Mutating a minibinder against a Listeria ADP-ribosyltransferase domain

The target is an ADP-ribosyltransferase domain-containing protein from Listeria monocytogenes. The site spans a helical face with mixed aromatic and charged residues, a largely hydrophobic patch on the strands, and nearby loops.

Target sequence: MENRLPIETNHFKLLALRDYCFTQFRDINLILRENISTKAEFDRLYALTYGTGSITETMFNNFILNINQLDEIFQSRKCEHSIVTYRKFNSEKILNLAVGNTFIDKGFVSTSINKDNLKNVLHSDVLKYDAVAKIVIPVDTPCVYIGDVFNRNETELLLDRGLEYKLISIEDTIFTFEIV

Starting binder, 72 residues: MFDDDDDDDYRFRVDQYIREIANEIGEFGFPEFADEVFRNASYLFNRWGITEDEIKDKYPDFYDLYLEYLEQ

All structures and binding outcomes here are computed, and none was measured.

Step 1 is R47I, and the predicted result is a large setback. In the starting binder, R47 on helix 2 forms a salt bridge with target D27, lies against F42, Y46 and I55, and hydrogen bonds to the G53 backbone. The variant cannot be placed reliably on the target. Isoleucine is short and nonpolar, so the likely problem is the loss of both reach and a charged tip.

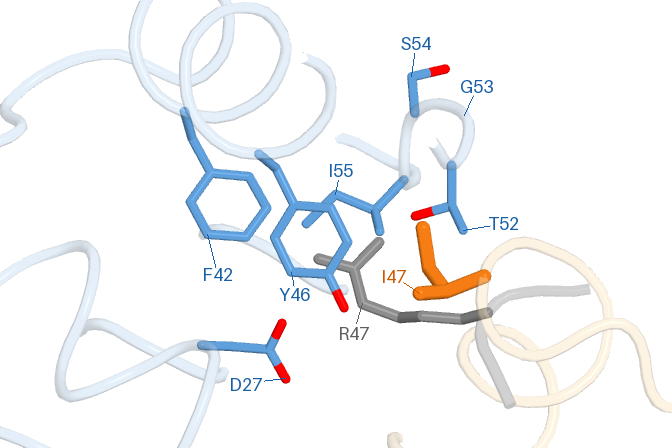
R47I near target D27, Y46 and G53, with the old side chain in gray, the new one in orange and target residues in blue. Throughout, dashed lines are the polar contacts of just the one model drawn; the text follows the consensus of the predictions, so the two can differ.

With D3N in step 2, predicted binding comes out weaker than for the starting design. Binder D3, in the N-terminal loop, pairs with target K93 and makes a backbone hydrogen bond to R87. Asparagine keeps the size but drops the charge, which suggests the salt bridge matters, though there is no dependable model of this variant to check.

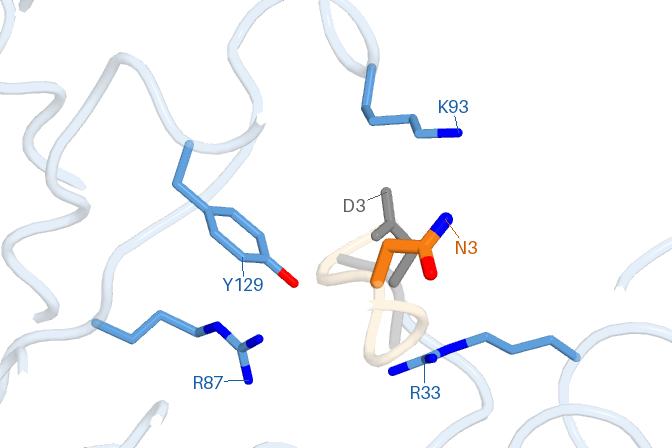
D3N near target R87, K93 and Y129.

In step 3, the D7L variant's modelled grip is no tighter or looser than before. Binder D7 on helix 1 forms a salt bridge with target R26, which leucine only grazes. Binder D3 and D5 gain hydrogen bonds to target Y129 and Y50, respectively, perhaps offsetting the loss. The mutation is not kept.

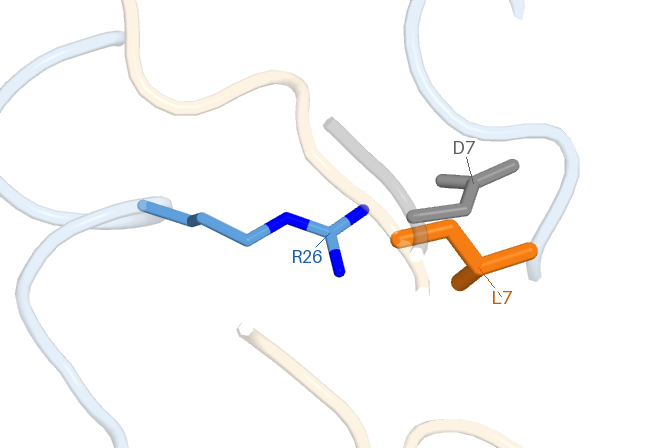
D7L beside target R26.

Step 4 is Y17K+E36I, and the expected outcome for target engagement is a loss. Binder Y17 on helix 1 rests on target F22 and T23, while binder E36 on helix 2 sits near the like charge of target D19. The variant has no trustworthy bound position. Losing the aromatic packing may outweigh any relief from repulsion, but the two effects cannot be separated.

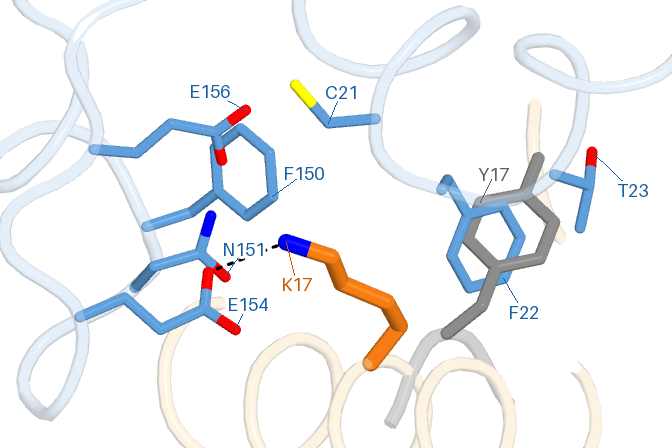
Y17K near target C21, F22 and T23.

Step 5, F33R+R47M, sums up as a large predicted setback. Binder F33, in a loop, leans on target R18, so arginine there would bring two positive charges together. Methionine at binder position 47 is long enough to pack but cannot pair with target D27. Either could explain why no convincing complex emerges.

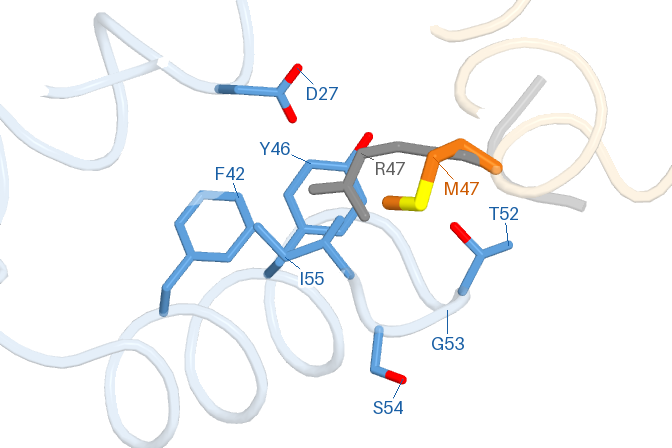
R47M near target D27, F42, Y46 and I55.

With D4W in step 6, computed binding is weaker than for the starting design, still the best design so far. Binder D4, in the N-terminal loop, forms salt bridges with target R33 and R87 and a hydrogen bond with N29. Tryptophan instead settles on the strand patch around target F89, F103 and Y165, where binder F2 normally sits. The binder shifts, and its F2 moves over to target K93 and I94. The new ring appears to compete for a patch that is already filled.

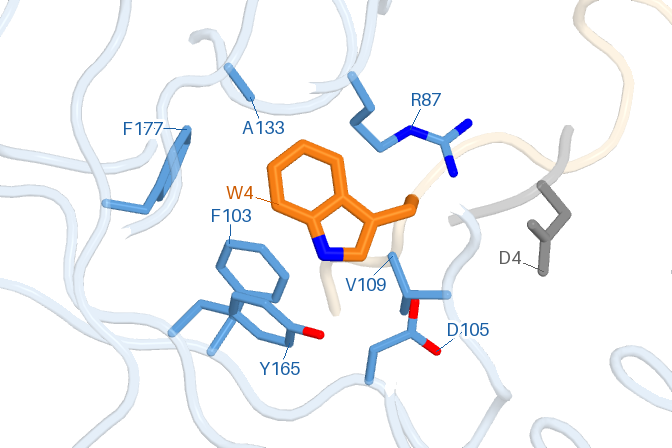
D4W near target R87, F103 and Y165, with the old binder overlaid on the new pose.

In step 7, the E20L+E36Q variant's predicted grip is tighter than before. Binder position 20 on helix 1 touches target F22 either way, but leucine is a more natural partner for an aromatic ring. Binder Q36 replaces a like-charge approach to target D19 with a hydrogen bond. Either or both could be responsible, and both are carried forward.

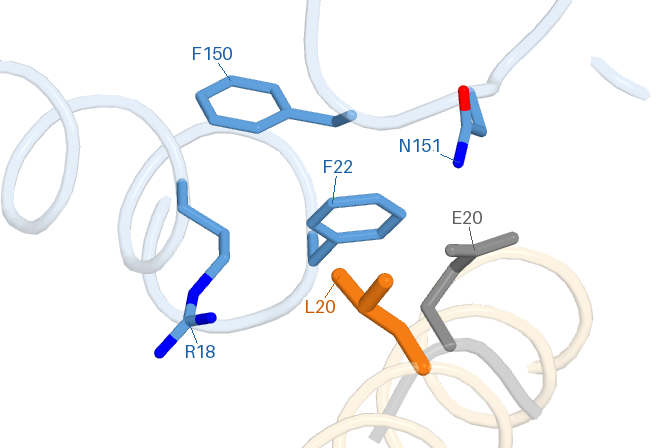
E20L near target R18, F22 and F150.

Step 8 is R13K+Y43S, and its computed effect on engagement is an improvement. On binder helix 1, K13 still lies against target F22 and F25 but gives up arginine's salt bridge to E154 and hydrogen bonds to the N120 and V121 backbone. On helix 2, S43 keeps target M59 while losing tyrosine's contacts with D27, I55 and F63. Binder R47 regains contact with target I55, but these mostly lost interactions do not readily explain the gain. Both mutations stay.

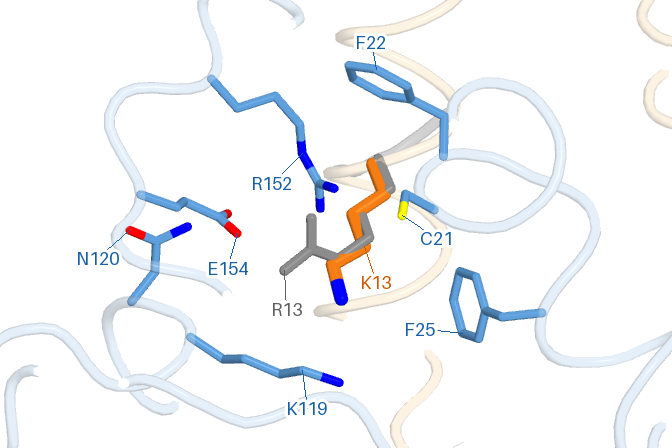
R13K near target F22, F25, R152 and E154.

For step 9, F2I, the prediction is a large setback. Binder F2 spreads across the strand patch, touching target R87, F89, F103, V109, A133, I135 and Y165. Isoleucine keeps the backbone hydrogen bond to target D105 but packs only against R87, V109 and Y165. Binder D4 also loses its salt bridge to target R87. Hydrophobicity alone seems insufficient here without the size and flat shape of the ring.

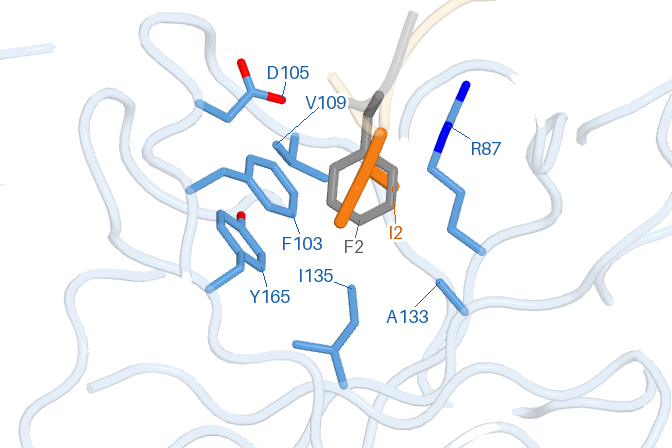
F2I among target R87, F103, V109 and Y165.

With D7E in step 10, predicted binding comes out about equal to the best design so far. The longer acid keeps the salt bridge to target R26. Since leucine is also neutral here, this binder position looks tolerant. D7 stays.

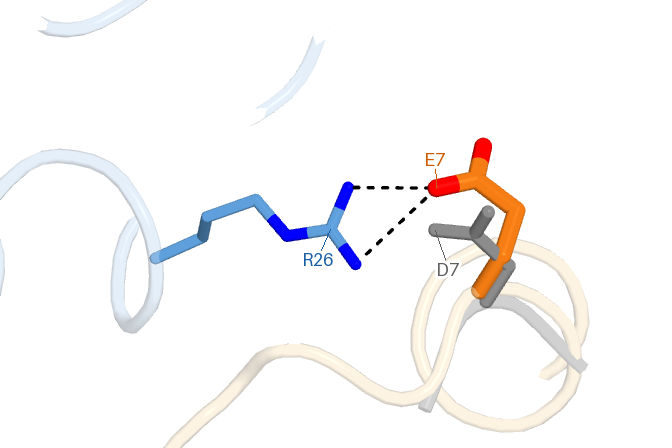
D7E beside target R26.

In step 11, the D5H+K13I variant's expected grip is far looser than before. Binder D5, in the N-terminal loop, pairs with target K93 and hydrogen bonds to Y50, while binder K13 lies along target F22 and F25. The mutations remove a negative charge and swap a long, flexible side chain for a branched one. The variant's placement is too uncertain to show which matters more.

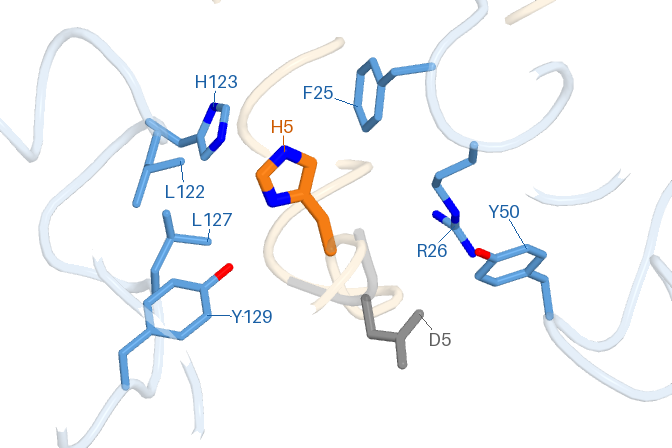
D5H near target R26, Y50 and Y129.

Step 12 is M1Y+K13N, and the modelled outcome is a large loss of engagement. At the binder's N-terminus, tyrosine keeps methionine's contact with target F103 and adds R33 and D105. Binder N13 gains a hydrogen bond to target R152 but lets go of F25. Meanwhile, binder D4 loses its hold on target R26 and R87. That disturbance may outweigh the new contacts, though it cannot be pinned on either mutation.

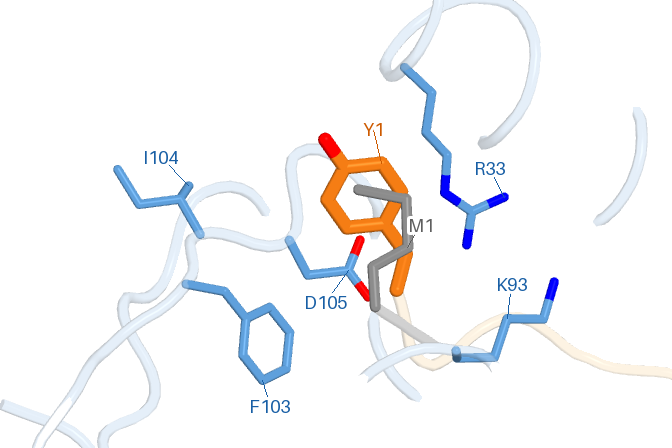
M1Y near target R33, F103 and D105.

Step 13, F33D, amounts to a predicted improvement. In the best design so far, binder F33 rests against the target's F12. Aspartate instead forms a salt bridge with target R18, which releases its earlier partner, binder E24. An acid in this loop may simply be better placed to serve that arginine. The mutation is kept.

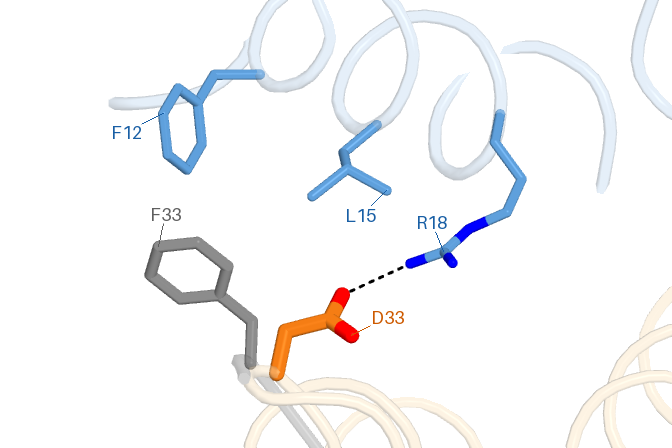
F33D near target F12, L15 and R18.

With L44A in step 14, computed binding comes out stronger than for the best design so far. Both side chains on binder helix 2 touch target T23. With alanine, binder R47 recovers its hydrogen bond to the target G53 backbone, while binder N40 leaves target M59. Less bulk may let the helix seat more comfortably. This mutation is also carried forward.

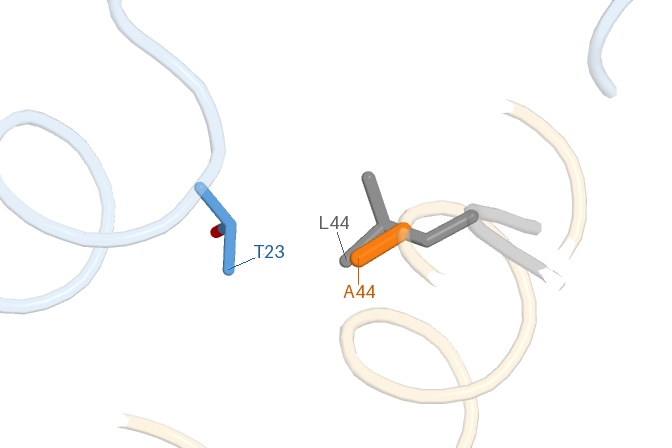
L44A beside target T23.

In step 15, the M1S variant's predicted grip is essentially unchanged. Binder M1 covers target K93, I94 and F103, whereas the small, polar serine touches D105. The terminal methionine's packing apparently contributes little. The mutation is not adopted.

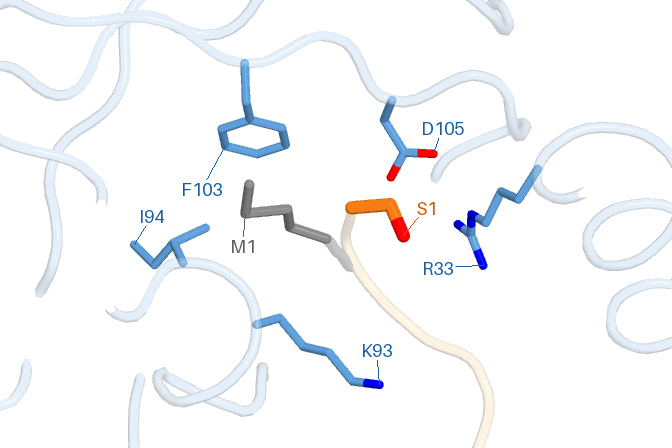
M1S near target K93, I94, F103 and D105.

Step 16 is F12Y+D64E, and the expected outcome for engagement is no real change. The binder's F12 on helix 1 rests on target H123, while tyrosine only brushes E154. Binder position 64 on helix 4 makes no lasting target contact with either acid. Neither mutation is kept.

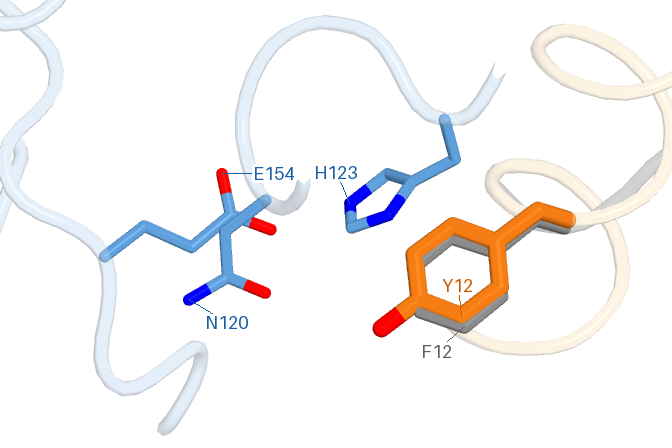
Binder F12Y near target N120, H123 and E154.

The best design overall carries R13K+E20L+F33D+E36Q+Y43S+L44A. It is predicted to bind far better than the starting design, and its interface is modelled with confidence.

Final sequence: MFDDDDDDDYRFKVDQYIRLIANEIGEFGFPEDADQVFRNASSAFNRWGITEDEIKDKYPDFYDLYLEYLEQ

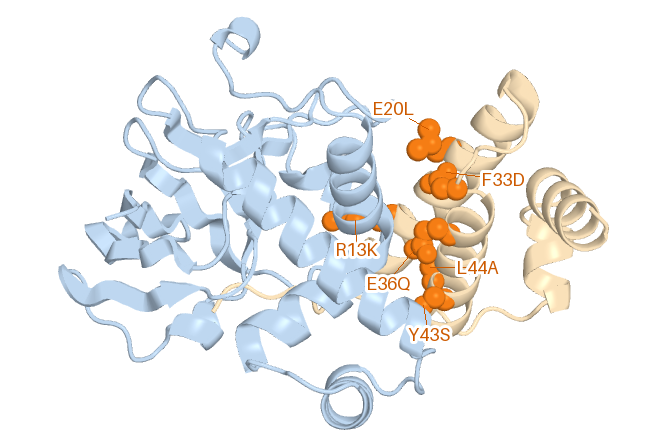
The final complex, with the target in pale blue, the binder in pale orange and the side chains that differ from the start as orange spheres.

The predictions favor an aromatic ring at binder position 2, filling the strand patch around target F89, F103 and Y165. Next to it they favor acids at positions 3 and 4, and possibly 5, facing target K93, R33 and R87. On helix 2 they favor R47, which pairs with target D27 and reaches the G53 backbone, along with a small residue at 44. An acid at binder position 33 suits target R18.

Evidence from paired mutations is less certain, but it supports binder K13, Y17 and L20 around target F22, a neutral polar residue at binder position 36 and a small one at 43. Binder positions 7, 12 and 64 tolerate the changes tried, and position 1 tolerates serine. The predictions argue against shrinking the binder's F2, neutralizing its D3, placing a competing aromatic at position 4, or trading R47 for a purely hydrophobic side chain.